The starting design is a 121-residue nanobody (VHH) directed at ribosomal RNA large subunit methyltransferase H from Alphaproteobacteria. How it sits on the target is uncertain, as the model cannot place it with confidence. All structures and effects described here are predictions from a structural model, plausible but not verified by experiment.

Target sequence: MKIEILYLDKFKFEFEEKLFTIYLERLKKISKNQFSQINTLKISHKKLSERLLHNRKNEIIIILDERGDNLTTHGFKDLILKSGTRDKVFIIGSTDGFDKNILKMSDRVISLSRMTLTHSFAAIILLEQIYRSVTIEVNHPYHRN

Starting design: DVQLVESGGGLVQPGGSLRLSCAASGFTVSDYYMGWFRQAPGKEREFIGAGSDSGDPLYYEVSEKGRFTISRDNSKNTLYLQMNSLRPEDTAVYYCAALIKTPSGRAEPYWGQGTLVTVSS

Predicted starting complex, target first:
């Protein structure tokens, strides 16, 4: 199973990008048995629309939007690790949010917090939650029940 | 049945303008993600742009150097592509596409037949 993280806006601050990179590298090291590949990409609105309008057959599209379902840590783990073998594609929007028709095309719309988050923090928190999900799966002491 | 019918193609001189229409039936254009593609001879199908849900009027600015504009007319159930300052390299078959969910819940692209645009002096 592959994980892909598509984000529309670049990081506002260098420290945010560094923190994102730290969690990405930690995730890659711990997740070799769960994920065959983890890709992250800054994507334009044009290329995102092209991707969504092209044939996508064996992937689950998950949009991060504050209007989405709130999940617990274990609910998120189950989404990532217990919802079948299809690839997971996370899409993180710009400050302007998502077109309603883009939301309709996704398989899931989730929210990482009831509080409003910047796109940079949403990206960092997403990686931390994916990392945490893997630590729970392999009984690593990072997560405490 | 879902159908998309493109029209408005033809022969135009460089620097000219055309407006393409995509008339939809079997669904409401405002409820679905829709866009324009083109395919030049011997090339892969190329994405041009998609409509925005920024409200009324529904409108999406195509980044093709500011020459192309996408719009909708919900009363006519039609998507438009306005093309200005046309060049010979814009010669292609132009396609409208819509993402429509099947009964299984998967979004699948539905394509029109295409309309030929030829830009030549």
């Amino acid at each position: 199973m592959k994980i892909e993280i598509l984000y529309l806006d670049k990081f506002k601050f260098e420290f945010e990008e560094k923190l994102f990179t730290i969690y990405l590298e930690r995730l890659k090291k711990i997740s070799k048995n769960q994920f065959s590949q983890i890709n992250t990409l800054k994507i334009s609105h044009k290329k995102l629309s092209e991707r969504l309008l092209h044939n996508r057959k064996n992937e689950i599209i998950i949009i991060l939007d504050e209007r989405g379902d709130n999940l617990t840590t274990h609910g998120f783990k189950d989404l990532i690790l217990k919802s079948g073998t299809r690839d997971k594609v996370f899409i993180i929007g710009s400050t302007d949010g998502f077109d309603k028709n883009i939301l309709k095309m996704s398989d899931r719309v989730i929210s990482l917090s009831r509080m409003t988050l910047t796109h940079s923090f949403a990206a960092i928190i997403l990686l931390e939650q994916i990392y945490r999900s893997v630590t729970i799966e392999v009984n690593h002491p990072y997560h405490r029940n | 049945d879902v159908q998309l019918v493109e029209s408005g193609g033809g022969l135009v001189q460089p620097g000219g303008s055309l407006r393409l229409s995509c008339a939809a039936s079997g669904f409401t254009v405002s409820d679905y993600y829709m866009g324009w593609f083109r395919q030049a001879p011997g090339k892969e199908r190329e994405f041009i742009g998609a409509g925005s849900d920024s409200g009324d009027p529904l409108y999406y600015e195509v980044s093709e150097k500011g020459r192309f504009t996408i719009s909708r007319d919900n009363s006519k159930n039609t998507l438009y592509l306005q093309m200005n300052s046309l060049r010979p390299e814009d010669t292609a078959v132009y396609y409208c596409a819509a993402l429509i969910k099947t009964p299984s819940g998967r979004a699948e692209p539905y394509w029109g037949q295409g309309t030929l645009v030829t830009v030549s002096s």

Residues are numbered sequentially along each chain, without an antibody numbering scheme. All substitutions are in the binder.

## Round 1: S30->K/S52->D

S30 lies in CDR1 and S52 in CDR2, and neither has assignable contacts in the starting design. S30->K/S52->D likely disfavors complex formation relative to the start. The variant cannot be placed reliably either, so contacts do not explain why exchanging these small hydroxyl side chains for charged ones hurts.

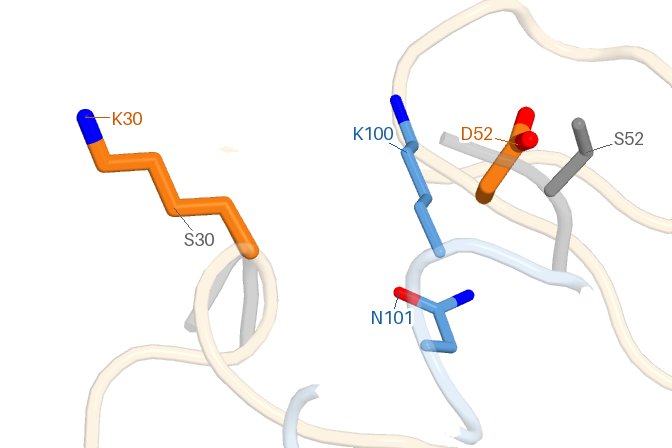
S30->K/S52->D near target K100 and N101, with the old binder laid onto the new pose, old side chains in gray, new ones in orange and target residues in blue. Dashes in these pictures mark polar contacts in a single prediction; the description keeps to bonds found in a majority of the models.

## Round 2: R106->L

R106->L replaces a long, positive CDR3 side chain, whose partners are undefined at this stage, with a hydrophobic one. The substitution is predicted to impair binding to the target. The binder's position remains unresolved, leaving no structural explanation, and the starting design stays in place.

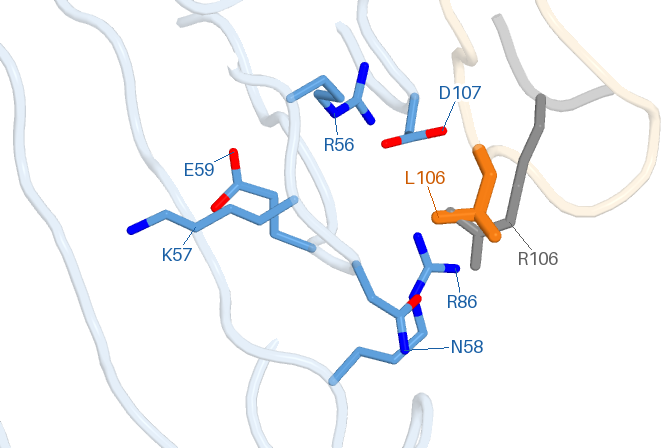
R106->L with target R56, N58, E59, R86 and D107.

## Round 3: S30->T/Y32->A

This round adds a methyl group at S30 and removes the aromatic ring of Y32, both CDR1 residues without established contacts. Carrying S30->T/Y32->A, the binder is expected to bind better than the starting design.

It now has a defined pose. T30 grazes target N101 and K104, and the backbone of A32 hydrogen-bonds to target N101. Losing the ring may let CDR1 approach this helix, although the two effects are not separated. The variant becomes the best design so far.

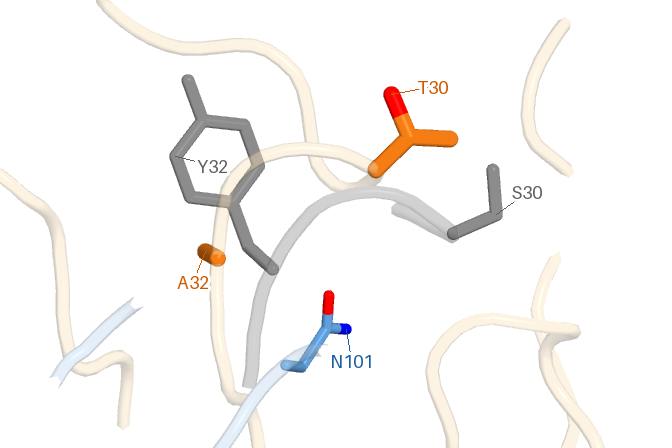
S30->T/Y32->A beside target N101.

## Round 4: Y33->Q/Y59->N

Y33 in CDR1 hydrogen-bonds to target S49 and rests against S49, L53, N101 and I102, while Y59 in CDR2 lies against target H45 and I102. In simulations of the complex, the Y33->Q/Y59->N variant is predicted to bind far less favorably than the best design so far.

The pose becomes uncertain again. Amides can still hydrogen-bond, but they probably cannot replace the broad rings that span the target's two helices. Either substitution could be responsible.

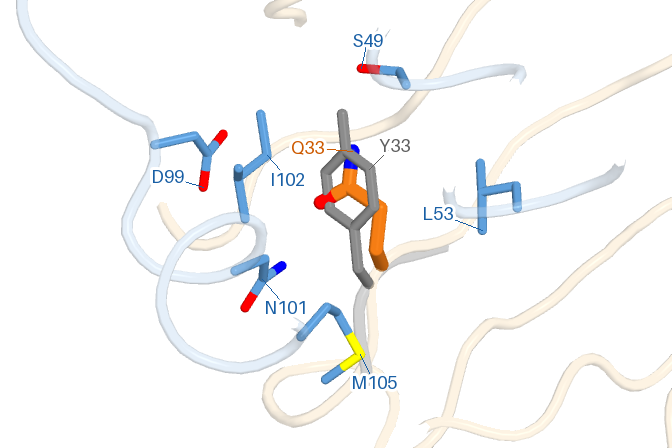
Y33->Q among target S49, L53, N101, I102 and M105.

## Round 5: D53->L/L99->F

D53 in CDR2 contacts target D99, K100 and N101, and its backbone hydrogen-bonds to D99 despite their like charges. L99 in CDR3 sits against target L52 and M105. Where D53->L/L99->F is made, the binder's predicted affinity slips.

No dependable pose emerges. Any relief of charge repulsion may be outweighed by putting leucine on a polar surface, or by fitting a larger ring into the hydrophobic contact.

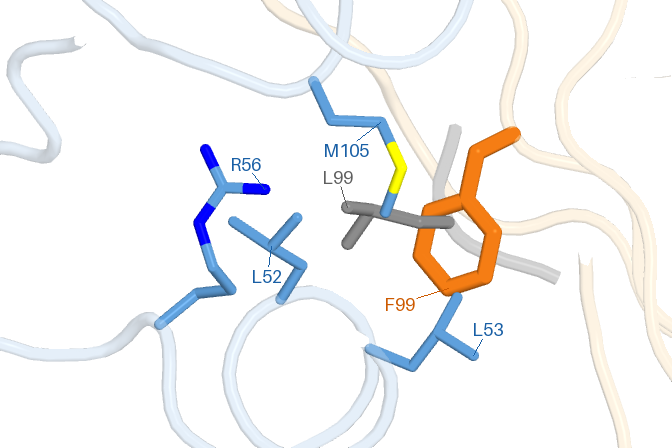
L99->F with target L52, L53, R56 and M105.

## Round 6: S52->G/Y59->K

Consider S52->G/Y59->K in CDR2, where S52 only brushes target D99 and N101, and Y59 leans on target H45 and I102. Relative to the best design so far, the computed affinity is raised.

The backbone of G52 hydrogen-bonds to target N101, while K59 has no persistent partner. The backbone of binder T30 also bonds to N101, and binder Y33 reaches target D99, though binder D53 loses its backbone bond to D99. Glycine may let the loop settle closer to the helix, but its share of the gain is not isolated. Both substitutions are carried forward.

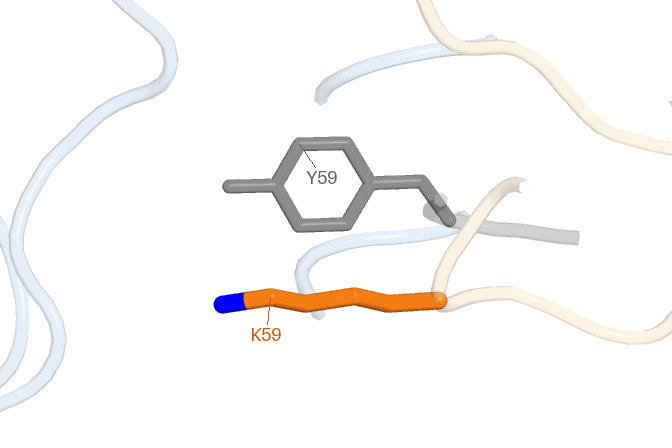
Y59->K, with the old binder laid onto the new pose and no target residue near enough to draw.

## Round 7: A107->W

The small CDR3 residue A107 rests on target M105. A107->W likely disfavors complex formation, and by a large margin.

Tryptophan reaches target R56, K104 and M105, and binder Y33, A97 and L99 pick up contacts. However, binder T30 and A32 lose their backbone bonds to target N101, and Y33 leaves target D99. The bulky ring appears to shift the binder, adding contact surface at the expense of CDR1's fit.

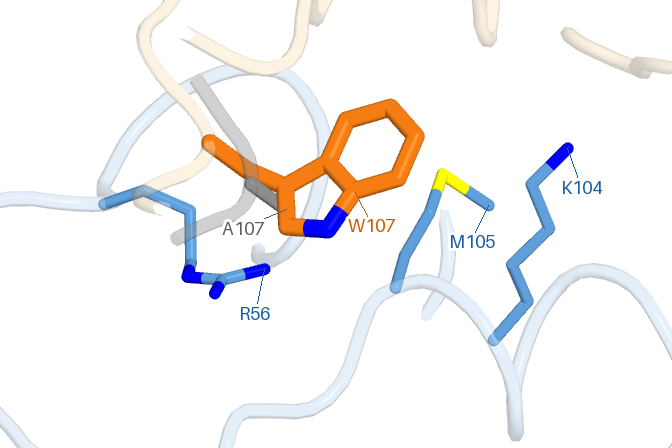
A107->W with target R56, K104 and M105.

## Round 8: D31->E/K101->Y

D31 in CDR1 forms a salt bridge with target K104. Binder K101 in CDR3 hydrogen-bonds to the backbone of target K104 and S106 and lies along M105. D31->E/K101->Y is predicted to impair binding severely.

The model no longer settles on a pose. Lysine's flexible chain and terminal amine plausibly suit the carbonyls at the end of the target helix better than a rigid ring does. The extra length of glutamate could also disturb the salt bridge.

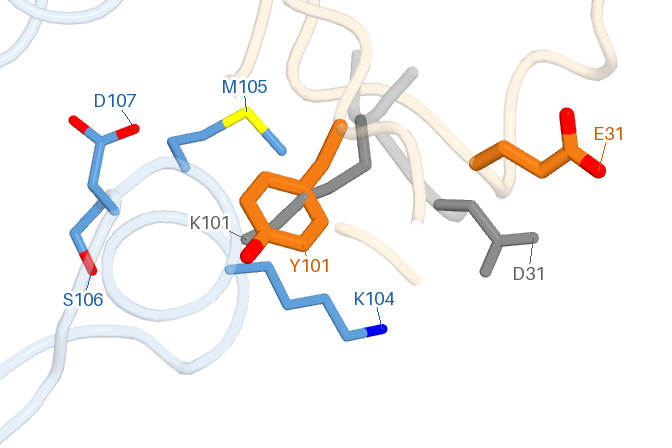
D31->E/K101->Y with target K104, M105, S106 and D107.

## Round 9: P109->N

P109 in CDR3 makes only glancing contact with target L53, N55 and R56. Carrying P109->N, the binder is predicted to bind better than the best design so far.

N109 hydrogen-bonds to the backbone of target L52, L53 and R56 and nestles against N55 and R56. The target helix gives way to a loop here, and the amide probably satisfies exposed backbone groups as proline cannot. The gain comes despite the loss of binder T30's bond to target N101 and binder Y33's contact with target D99. N109 is kept.

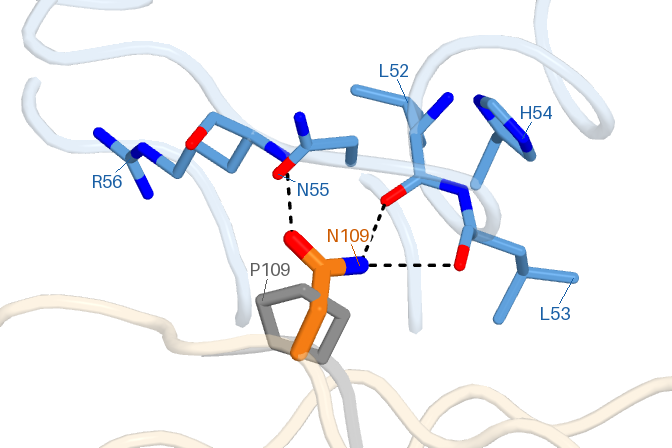
P109->N beside target L52, L53, H54, N55 and R56.

## Round 10: Y33->Q/D53->Y

Y33 bridges target S49, L53, N101 and I102, with a hydrogen bond to S49. D53 touches target K100 and sits near the like charge of target D99. In simulations, the Y33->Q/D53->Y variant is computed to bind much less favorably than the best design so far.

Q33 retains only target L53. Binder Y53 meets target N101, K104 and M105 and bonds to N101 through its own backbone, while binder L99 gains target R56. These additions do not compensate. Together with round 4, this points to a need for the ring of Y33, though Y33->Q is never tested alone.

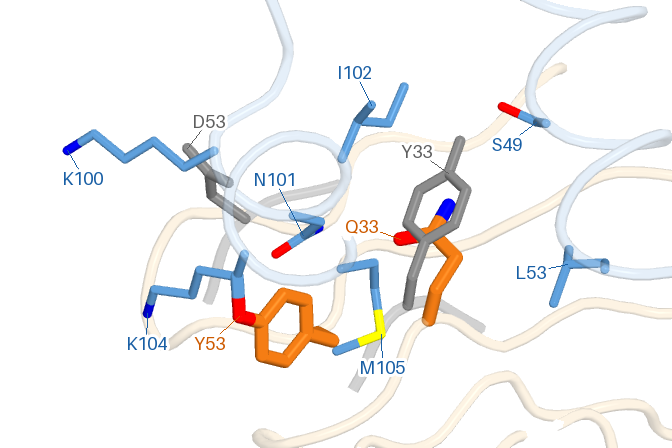
Y33->Q/D53->Y with target S49, L53, K100, N101, I102, K104 and M105.

## Round 11: A98->M/R106->N

In CDR3, A98 skims target L53, and R106 forms a salt bridge with target D107 while lying near the positive target R86. Where A98->M/R106->N is made, the modelled affinity drops sharply.

M98 still only skims L53, and N106 finds no lasting partner. Binder Y33 and D53 gain contacts, but binder A107 leaves target M105 and N109 loses its bond to target L52. The missing salt bridge is a plausible cause, as is methionine's bulk displacing CDR3.

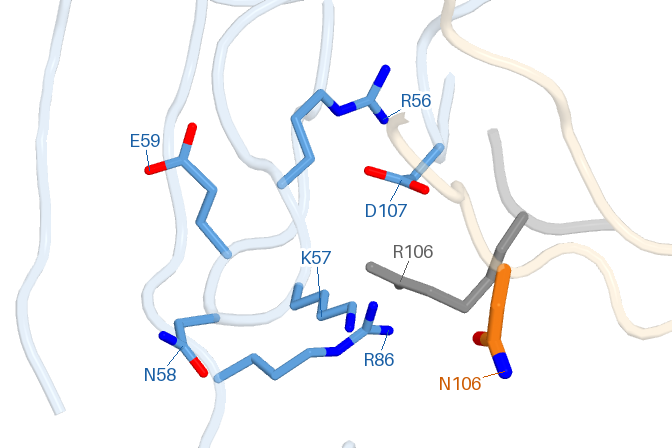
R106->N with target R56, N58, E59, R86 and D107.

## Round 12: L99->I/I100->V

Consider L99->I/I100->V in CDR3, where L99 contacts target L52 and M105, and I100 lightly meets M105. Relative to the best design so far, the predicted affinity is lowered.

I99 keeps leucine's partners and adds target L53, and V100 stays marginal, but the salt bridge between binder D31 and target K104 disappears. Even conservative changes in shape may shift the fit enough to cost an interaction in another loop.

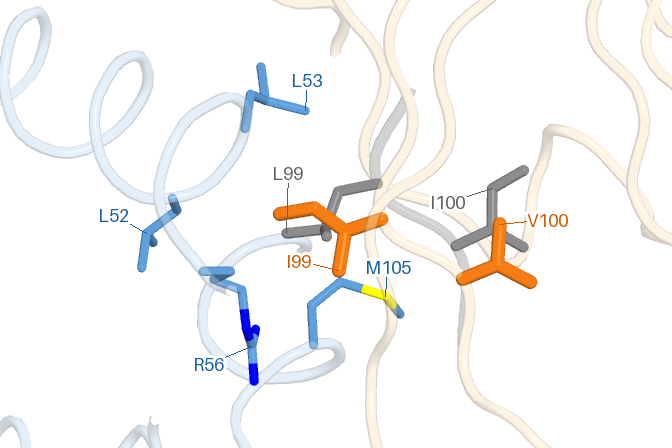
L99->I/I100->V with target L52, L53, R56 and M105.

## Round 13: G35->D/G51->T

G35 in CDR1 is just within reach of target L53, and G51 in CDR2 has no consistent target contact. G35->D/G51->T likely disfavors complex formation strongly.

The variant has no reliable placement. The sparse original contacts do not explain so large a loss, but one or both glycines may occupy sites in the nanobody fold with little room for these side chains.

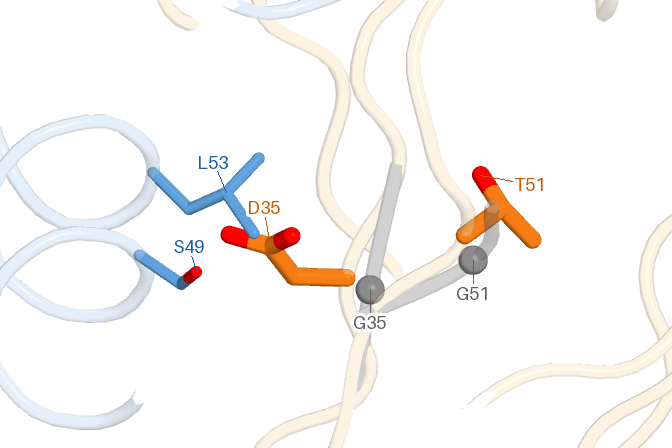
G35->D/G51->T near target S49 and L53, with the variant laid onto the earlier design's pose.

## Round 14: N109->Y

N109 hydrogen-bonds to the backbone of target L52, L53 and R56. N109->Y is computed to impair binding greatly.

Tyrosine covers target L53 through R56, bonding to the backbone of H54 and R56 and to the R56 side chain. Binder Y33 gains target L52, and binder D53 forms a salt bridge with target K100. Yet binder F37, A107 and W111 lose their packing against target E50, M105 and H54, respectively. The larger residue seems to make its own contacts by prying neighboring ones apart.

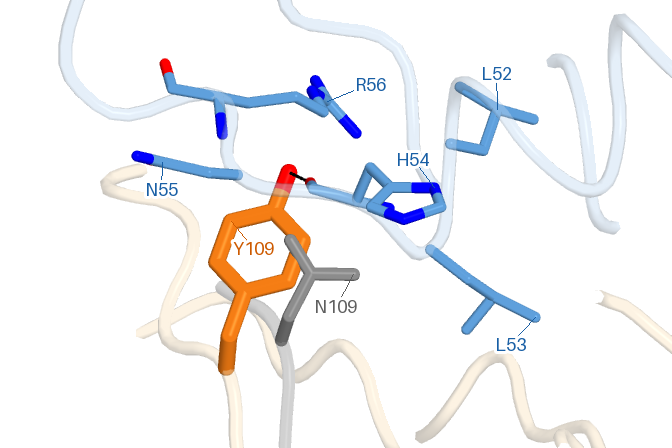
N109->Y beside target L52, L53, H54, N55 and R56.

## Round 15: A107->Q/N109->E

A107 touches target M105 and bonds through its backbone to target R56, while N109 engages the target backbone at L52, L53 and R56. Carrying A107->Q/N109->E, the binder is expected to bind far worse than the best design so far.

Its pose is too uncertain to assign contacts. Glutamine may crowd position 107, as tryptophan seems to, and charged glutamate cannot donate hydrogen bonds as asparagine does. Their contributions cannot be told apart.

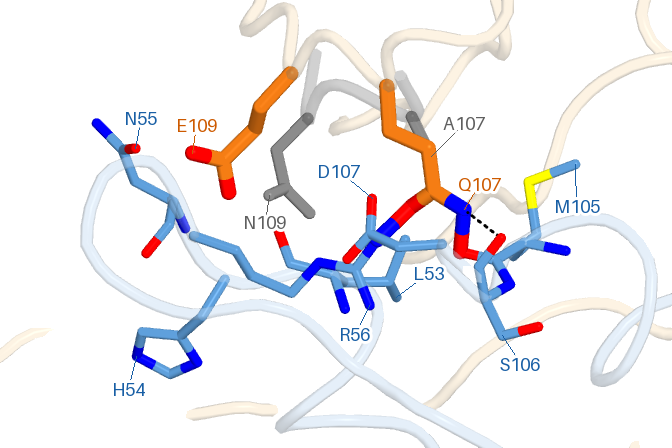
A107->Q/N109->E with target L53 through R56 and M105 through D107.

## Round 16: N109->I

This substitution puts a branched hydrocarbon in place of the amide that bonds to the target backbone and lies against target N55 and R56. In simulations, the N109->I variant is predicted to bind less favorably than the best design so far.

Isoleucine contacts target L53, H54 and N55 without hydrogen bonding. Binder Y33, F37 and W111 also lose packing against target N101, E50 and H54, respectively. Nonpolar contact apparently cannot stand in for the amide's bonds.

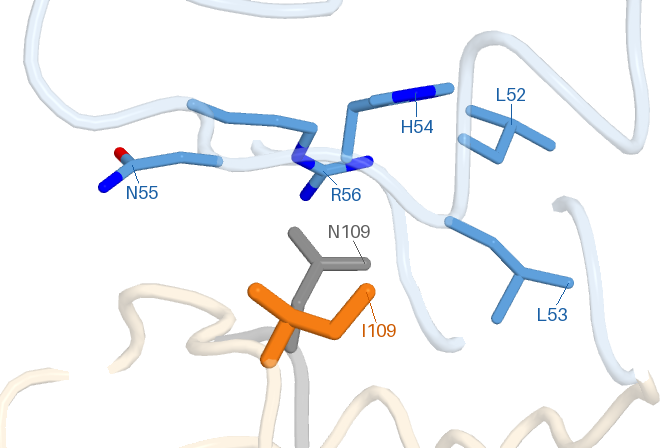
N109->I beside target L52, L53, H54, N55 and R56.

## Round 17: K101->V

Binder K101 runs along target M105 and hydrogen-bonds to the backbone of target K104 and S106. Where K101->V is made, the predicted affinity slips.

Valine keeps the M105 contact but loses the hydrogen bonds, with no change seen elsewhere. This suggests that lysine's reach and amine matter, which also fits the result with tyrosine in round 8.

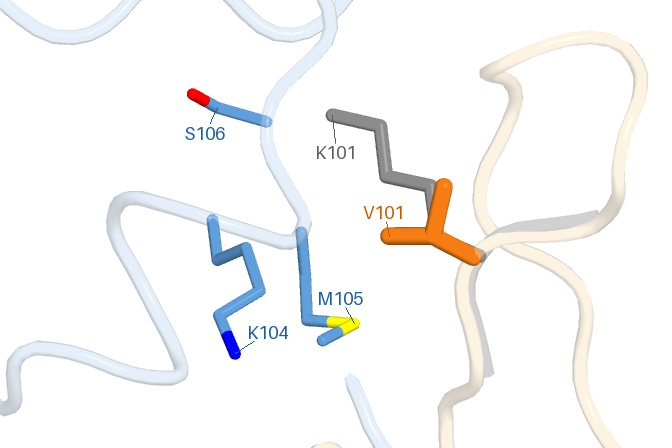
K101->V with target K104, M105 and S106.

## Round 18: N109->D

Consider N109->D, which turns the amide bonded to target L52, L53 and R56 into a carboxylate of nearly the same shape. Relative to the best design so far, the computed affinity is lowered.

D109 contacts only target H54. Binder T30 and R106 gain hydrogen bonds to target N101 and R56, respectively, while binder Y33 loses target N101 and binder L99 loses target L52. With size almost unchanged, the likely cause is that aspartate cannot donate to backbone carbonyls and may be repelled by them.

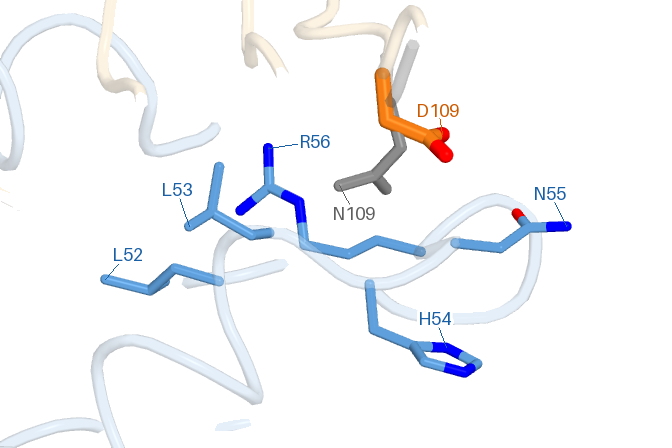
N109->D beside target L52, L53, H54, N55 and R56.

## The resulting design

The best design overall is the round 9 variant, which carries S30->T/Y32->A/S52->G/Y59->K/P109->N. It is predicted to bind far better than the start, with moderate confidence in the modelled interface.

Final design: DVQLVESGGGLVQPGGSLRLSCAASGFTVTDAYMGWFRQAPGKEREFIGAGGDSGDPLKYEVSEKGRFTISRDNSKNTLYLQMNSLRPEDTAVYYCAALIKTPSGRAENYWGQGTLVTVSS

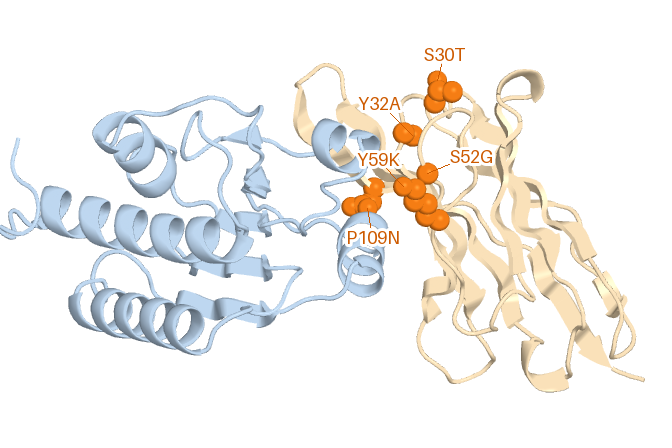
The whole final complex, with the target in pale blue, the binder in pale orange and side chains that differ from the start as orange spheres.

## What this target wants

The predictions favor a binder that spans the target helices around L53 and M105 and hydrogen-bonds to the backbone where each helix ends. Single substitutions give the clearest evidence. Binder position 109 favors the compact, neutral amide of asparagine over proline, tyrosine, isoleucine or aspartate. Position 101 favors a long donor such as lysine over valine, and position 107 favors alanine over bulky tryptophan.

Paired substitutions suggest, less firmly, an aromatic Y33 between the helices, leucine at 99 against target L52 and M105, and binder D31 and R106 as charge partners for target K104 and D107. Small residues at binder positions 32 and 52 go with backbone bonds to target N101. Framework F37, F47 and W111 add aromatic contact along target K46 to H54, though none is varied here.

The predictions disfavor removing the donors at binder positions 101 and 109, adding bulk at 107 or 109, and probably replacing Y33 with glutamine or filling the glycine sites at 35 and 51. Extra local contacts do not pay off in these models when a large side chain makes them by unseating the rest of the interface.